# Designing a minibinder against the chaperone Skp

A phenylalanine ring sits beside a glutamate on one of the helices that form this site, where oily and charged side chains mingle. The target is the chaperone protein Skp from Photorhabdus laumondii subsp. laumondii. Every structure and effect on binding described here comes from computation, not experiment.

Target sequence: ADKIAVVNVGEIFQQLPAREAVVKQLENEFKNRASELQRMETDLQSKIQKLQRDGSTMKSSERTNLEKEVMAKREEFAKKAQAFEQDHRRREMEERNKILSRIQDAIKVVAGKEGYDVVIDANAVAYSVSGKNITTSVLKQVK

Starting binder: SEEDEIKKEKIKEIVKELFKLPSLMVHLVRNGEGGDFAFFDEDADEIEAKRKAKLKEAETKMDKNLLELMETIRSL

Computed backbone of the complex, before any changes:
């Protein structure tokens, strides 16, 4: 008869030191782009405040120029924010897949050592006895 | 005039909203709903779509508020 184990991959993922390391790695990788967006935010706010303060009494040509600057900065900000989000999301998925591969490798090692024929993710299991759950063993095995 | 004071109050409210939107957008790109790297079982496409939709909504609100701000100032 087949010997079946249960593993909670999500629990392993959440507990791995690698997860926190990736968060810090990505934060550092995108730090300069985040700082640029914050400076653009400040610049945009400054221009909006100038419109609020002086806009009704400015020369029409000065107001039109400032309005153009505001709209250009808004467009640049939005474009860079969208590019940042896309790149950050892509990098998150790349790192997530690396961690999942390491977990899968650990599952294979533990299953081989303990003689399990099939390992099912806990999310697909309504009930198992505690002796069939190899989550802790797999977590210890992840390299 | 009274009409001018109403417009000035409208401008204050628009600027208040405008200052929130860039900060929200920076937050969404850095940390958003999935920024803590915790979405192991979630559909990556769905998570990206949600973040893109929130960014698009914020951008649309910025455009609307900026146009209304500029129109209101010109009417003073």
């Amino acid at each position: 008869a087949d010997k079946i184990a249960v593993v909670n991959v999500g629990e392993i993922f959440q507990q791995l030191p690698a997860r926190e390391a990736v968060v810090k790695q990505l934060e550092n990788e995108f730090k300069n782009r985040a700082s640029e967006l914050q400076r653009m935010e400040t610049d945009l706010q400054s221009k909006i405040q100038k419109l609020q303060r002086d806009g009704s009494t400015m020369k029409s040509s000065e107001r039109t120029n400032l309005e153009k600057e505001v709209m250009a900065k808004r467009e640049e900000f939005a474009k860079k924010a969208q590019a940042f989000e896309q790149d950050h999301r892509r990098r998150e998925m790349e790192e997530r897949n690396k961690i999942l591969s390491r977990i899968q490798d650990a599952i294979k090692v533990v299953a081989g050592k303990e003689g399990y024929d099939v390992v099912i993710d806990a999310n697909a299991v309504a009930y198992s006895v505690s002796g069939k759950n190899i989550t802790t063993s797999v977590l210890k095995q992840v390299k | 005039s009274e009409e001018d004071e109403i417009k000035k109050e409208k401008i204050k409210e628009i600027v208040k909203e405008l200052f929130k939107l860039p900060s929200l957008m920076v937050h969404l790109v850095r940390n958003g709903e999935g920024g803590d790297f915790a979405f192991f079982d979630e559909d990556a496409d769905e998570i990206e779509a949600k973040r893109k939709a929130k960014l698009k909504e914020a951008e649309t609100k910025m455009d609307k508020n900026l146009l209304e701000l500029m129109e209101t100032i010109r009417s003073l």

The 76-residue binder has two helices joined by a loop. The first runs past the target's Ile48, Phe77 and Phe84, the loop lies near the target's Arg19, and the second reaches the target's Glu67. Each variant is built on the best design so far, called the incumbent.

## 1. F37H and A44W

Problem: What follows from F37H in the loop and A44W in the second helix?

Solution: Predicted binding is essentially unchanged. The binder's Phe37 covered a patch including the target's Phe13, Arg19 and Val22, whereas His37 keeps only Arg19, adding a hydrogen bond. Trp44 reaches the target's Arg89, Glu92 and Met93, perhaps compensating. The start remains the incumbent.

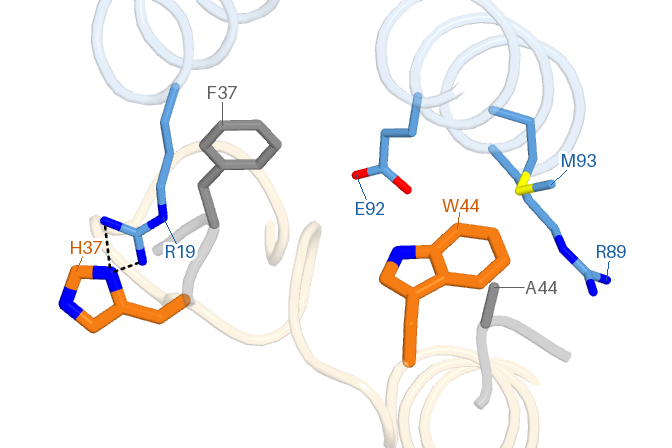
F37H and A44W near the target's Arg19, Arg89, Glu92 and Met93, with the old binder overlaid on the new pose, old side chains gray, new ones orange and target residues blue. Throughout, dashed lines are the polar contacts of just the one model drawn; the discussion ignores those that don't recur across predictions.

## 2. S23N, M62Y and L66W

Problem: How do S23N in the first helix and M62Y and L66W in the second fare?

Solution: This variant is expected to be a far weaker binder and is dropped. Previously, Ser23 hydrogen-bonded to the target's Glu41, and Met62 and Leu66 both met the target's Arg74. Larger rings may crowd that spot, but the complex cannot be modelled reliably enough to tell.

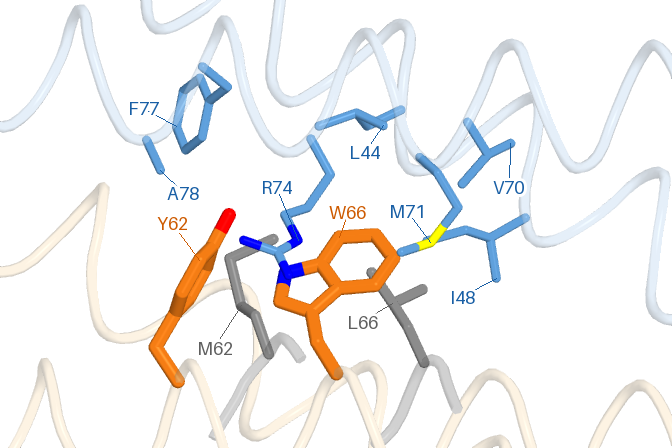
L66W and M62Y near the target's Ile48, Val70, Met71 and Arg74.

## 3. F39Q and A44I

Problem: What happens with F39Q in the loop and A44I just beyond it?

Solution: Predicted binding stays about level, so neither edit is kept. Gln39 gives up phenylalanine's packing against the target's Glu92, Met93 and Arg96, and Ile44 only grazes the surface. New contacts from the binder's Asp36 may offset the loss.

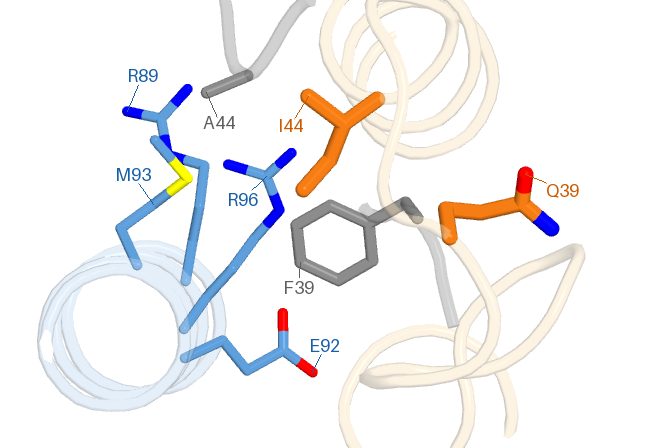
F39Q and A44I beside the target's Arg89, Glu92, Met93 and Arg96.

## 4. F19T and R30I

Problem: What do F19T and R30I do in the first helix?

Solution: They are predicted to boost binding slightly, and both enter the incumbent. Thr19 retains a backbone hydrogen bond to the target's Gln45 but loses the ring's packing. Arg30 lay against the target's Ala34 and Phe84, while Ile30 meets Ala34, Leu37 and Gln38. A branched hydrocarbon plausibly suits this partly oily patch, though neither edit is tested alone.

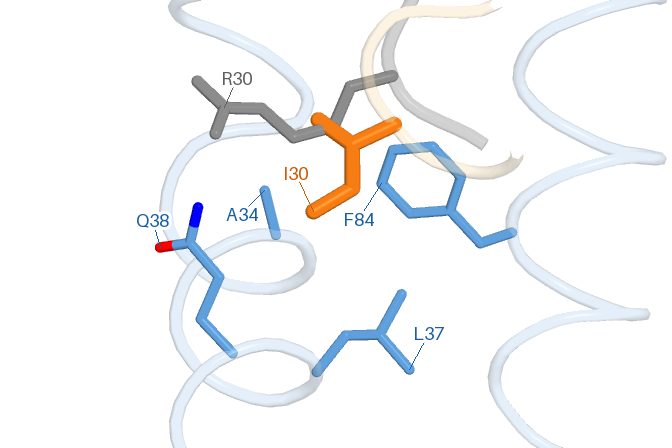
R30I among the target's Ala34, Leu37, Gln38 and Phe84.

## 5. V29T and M70F

Problem: How does the binder respond to V29T and M70F, one in each helix?

Solution: Predicted binding is reduced, and the incumbent stands. Thr29 keeps valine's contacts with the target's Ala81 and Phe84 but loses Glu85. Phe70 touches the same target residues as methionine did. Added polarity or ring bulk could be responsible.

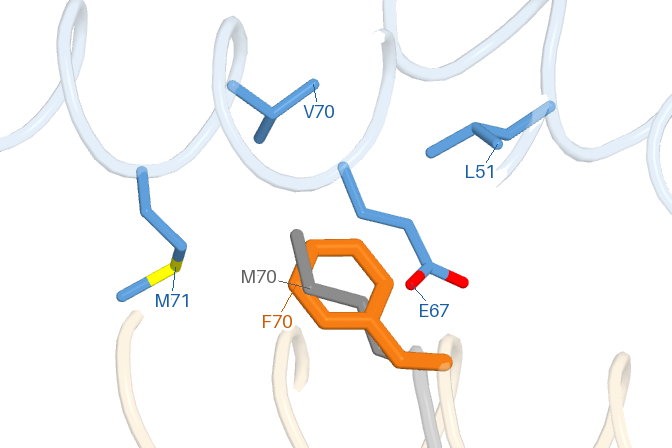
M70F against the target's Leu51, Glu67, Val70 and Met71.

## 6. V15T, F39K and M70N

Problem: What comes of the polar edits V15T, F39K and M70N?

Solution: Expected affinity hardly moves, and none is retained. Thr15 still meets the target's Gln52, Lys39 loses the target's Val22 and Glu92, and Asn70 holds only the target's Glu67. The binder's Pro22 gains packing, but the contacts do not fully explain this tolerance.

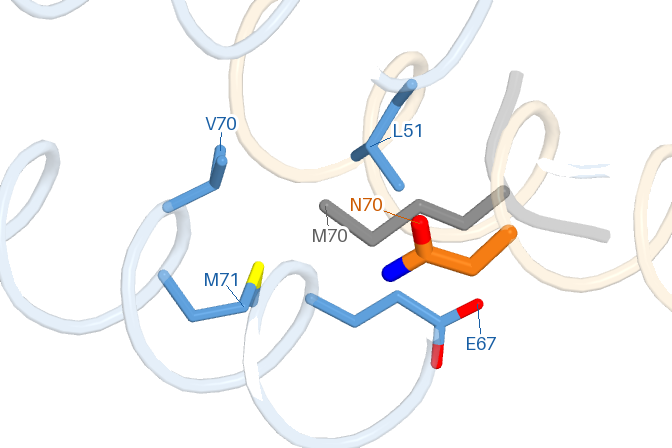
M70N with the target's Leu51, Glu67, Val70 and Met71.

## 7. I30W and R74A

Problem: What if I30W is paired with R74A, near the binder's end?

Solution: The pair is expected to reduce affinity and is set aside. Trp30 trades the target's Leu37 and Gln38 for its Glu27, Phe30 and Phe84. Ala74 removes a like-charge pairing with the target's Arg63, but also a salt bridge to its Glu67. Either edit could account for the decline.

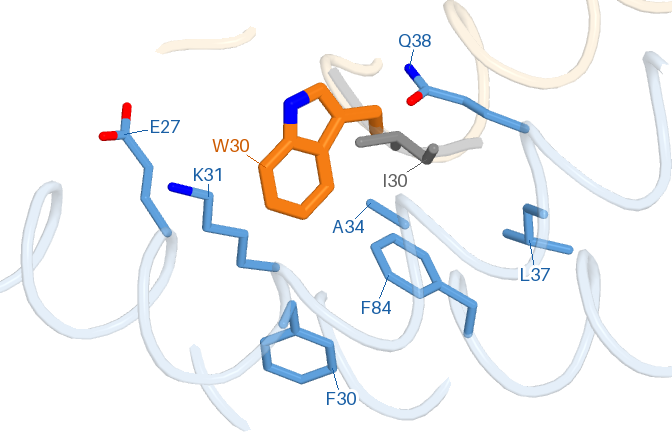
I30W amid the target's Glu27, Phe30, Ala34, Leu37, Gln38 and Phe84.

## 8. V29I, D36K and F37G

Problem: What results from V29I with the loop edits D36K and F37G?

Solution: Predicted binding is improved, making this the incumbent. Ile29 exchanges the target's Ala81 for Phe77. Lys36 stays against the target's Val23 and adds a salt bridge to its Glu27, which aspartate could not make. Gly37 replaces ring packing with a backbone hydrogen bond to the target's Arg19, which also pairs with the binder's Asp41. Glycine may let the loop resettle.

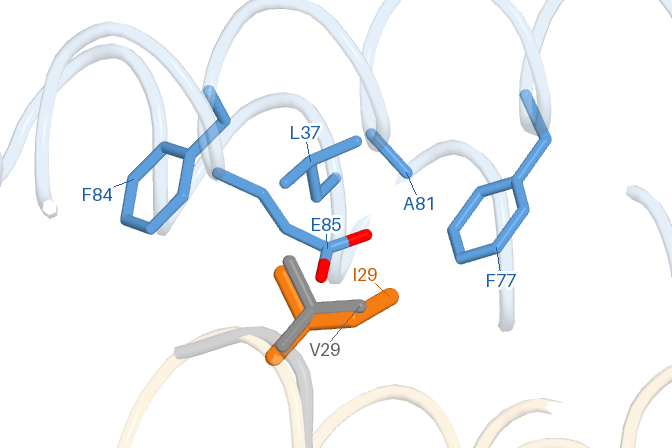
V29I near the target's Phe77, Ala81, Phe84 and Glu85.

## 9. P22L and I29T

Problem: How do P22L and I29T play out in the first helix?

Solution: They are expected to enhance affinity, and both carry forward. Leu22 keeps the target's Glu41 and swaps its Gln45 for the oily Leu44. Thr29 keeps the target's Phe84 and takes up Ala81 in place of Phe77 and Glu85. Leucine suits a helix better than proline and seems the likelier contributor, since Thr29 also appeared in variant 5, which fared worse.

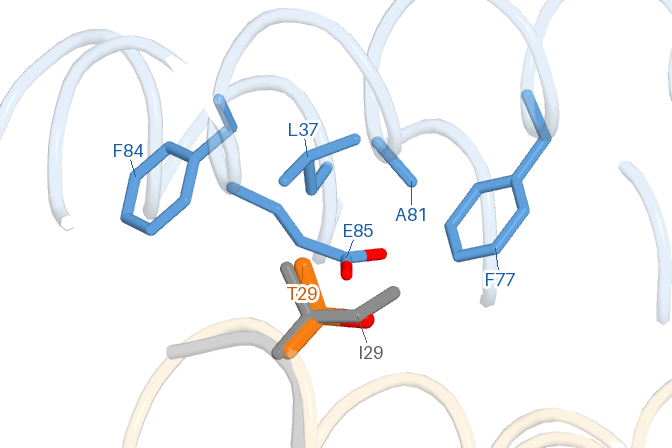
I29T near the target's Phe77, Ala81, Phe84 and Glu85.

## 10. D45M and M70W

Problem: What is the effect of D45M and M70W in the second helix?

Solution: Predicted binding is effectively unchanged, as is the incumbent. Met45 forfeits aspartate's salt bridge to the target's Arg89, and Trp70 finds no new partners despite its size. Fresh hydrogen bonds from the loop backbone to the target's Arg96 may restore the balance.

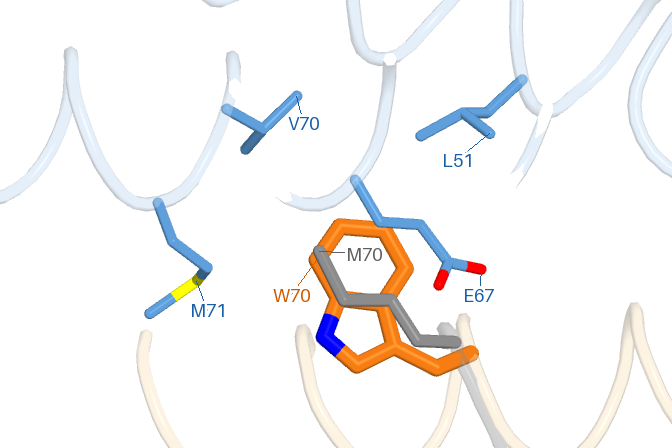
M70W beside the target's Leu51, Glu67, Val70 and Met71.

## 11. K36P and M70F

Problem: Where does K36P lead when combined with M70F?

Solution: The variant is expected to be a comparable binder and is not adopted. Pro36 loses the salt bridge to the target's Glu27, Phe70 keeps methionine's partners, and the loop backbone again bonds to the target's Arg96. That salt bridge appears dispensable here.

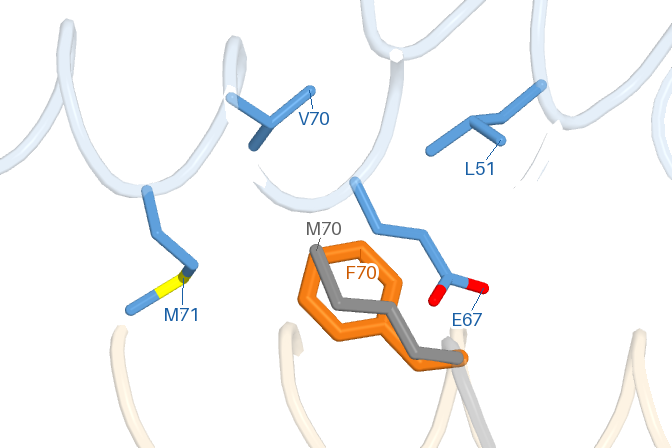
M70F facing the target's Leu51, Glu67, Val70 and Met71.

## 12. T19N, K36P and M70F

Problem: What if T19N joins K36P and M70F?

Solution: Predicted binding again roughly matches the incumbent's, so the edits lapse. Asn19 merely brushes the target's Gln45, to which threonine hydrogen-bonded, while Pro36 and Phe70 behave as before. The binder's Leu22 now rests on that glutamine, possibly making up the difference.

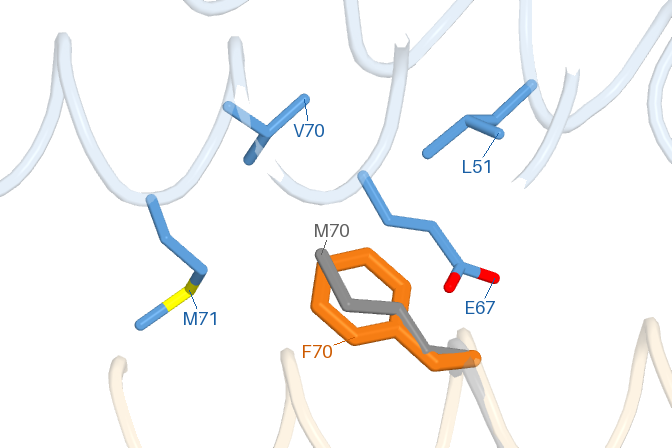
M70F alongside the target's Leu51, Glu67, Val70 and Met71.

## 13. T19Q and M62F

Problem: How do the larger side chains of T19Q and M62F fare?

Solution: Expected affinity is about the same, and the incumbent stays. Gln19 loses the hydrogen bond to the target's Gln45, while Phe62 settles against the target's Leu44 and Arg74, which methionine only skimmed. Gain and loss may cancel.

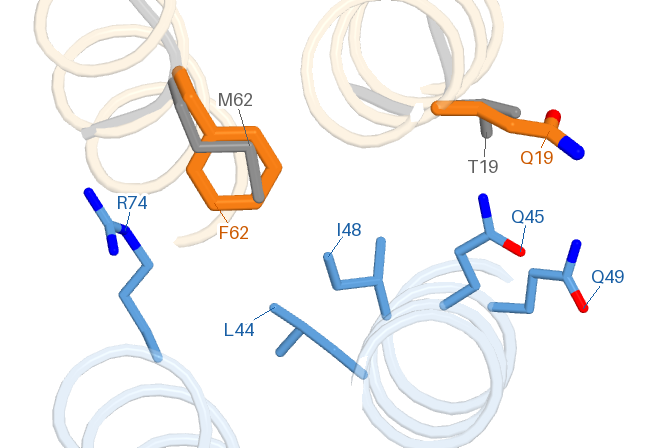
M62F and T19Q with the target's Leu44, Gln45, Ile48, Gln49 and Arg74.

## 14. I30L and M70Y

Problem: What do I30L and M70Y bring?

Solution: They are predicted to diminish binding and are not kept. Leu30 gains the target's Phe84 but loses its Leu37, suggesting that branching matters as well as oiliness. Tyr70 hydrogen-bonds to the backbone of the target's Glu67 but leaves its Val70, so it may share the cost.

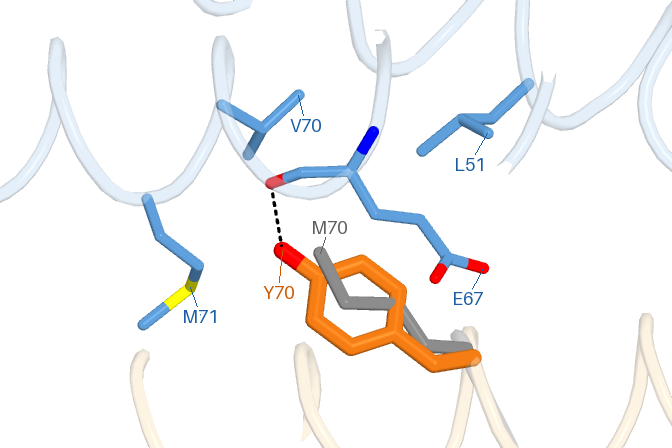
M70Y near the target's Leu51, Glu67, Val70 and Met71.

## 15. I11F and I30T

Problem: What happens when I11F and I30T alter the first helix?

Solution: The result is expected to be a weaker binder, leaving the incumbent in place. Phe11 keeps the target's Gln52 and adds its Leu51. The smaller, polar Thr30 gives up the target's Leu37 and Gln38 for Phe84, a plausible cause, though not an isolated one.

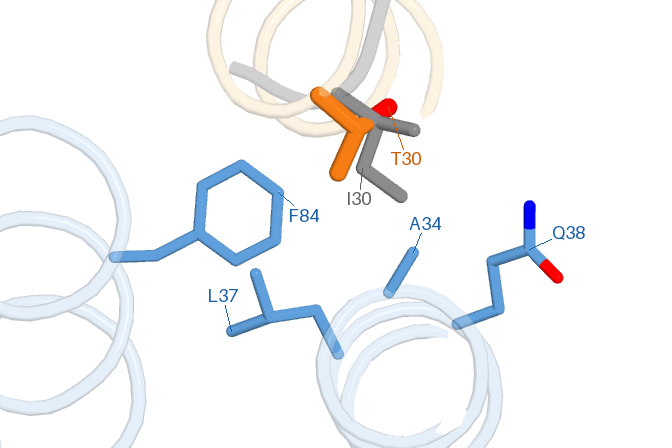
I30T among the target's Ala34, Leu37, Gln38 and Phe84.

## What this target wants

The best design overall is variant 9, which differs from the start by F19T, P22L, V29T, R30I, D36K and F37G. It is expected to be a far stronger binder than the start, and its interface is modelled with confidence.

Final binder: SEEDEIKKEKIKEIVKELTKLLSLMVHLTINGEGGKGAFFDEDADEIEAKRKAKLKEAETKMDKNLLELMETIRSL

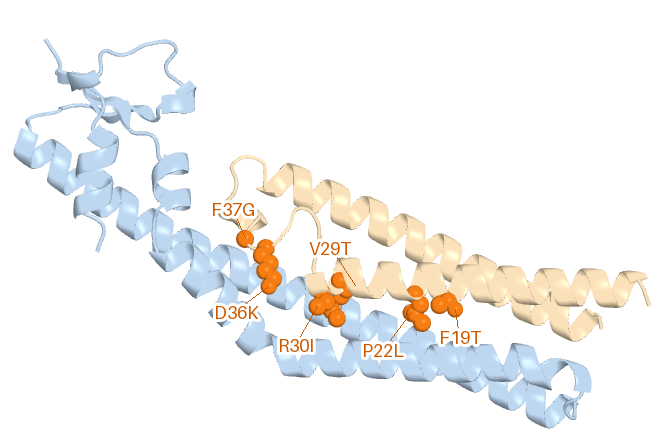
The final complex, with the target pale blue, the binder pale orange and side chains that differ from the start as orange spheres.

The predictions favor nonpolar side chains along both binder helices: Leu22 against the target's Leu44, Met25 and Val26 against its Phe77, and Leu66 against its Ile48 and Met71. At binder position 30 they favor isoleucine. Every replacement lost the target's Leu37 and fared worse, although each came with another edit.

In the modelled loop, Phe39 and Phe40 cover the patch around the target's Val22, with a flexible glycine at 37. Complementary charges complete the interface, joining the binder's Asp41, Arg51, Asp63 and Arg74 to the target's Arg19, Glu85, Arg74 and Glu67, respectively.

Binder positions 19, 36, 39 and 70 appear more permissive, though no variant with a ring at 70 improved predicted binding. The predictions argue for caution in removing the binder's Arg74, and most strongly against combining large rings at 62 and 66 with asparagine at 23.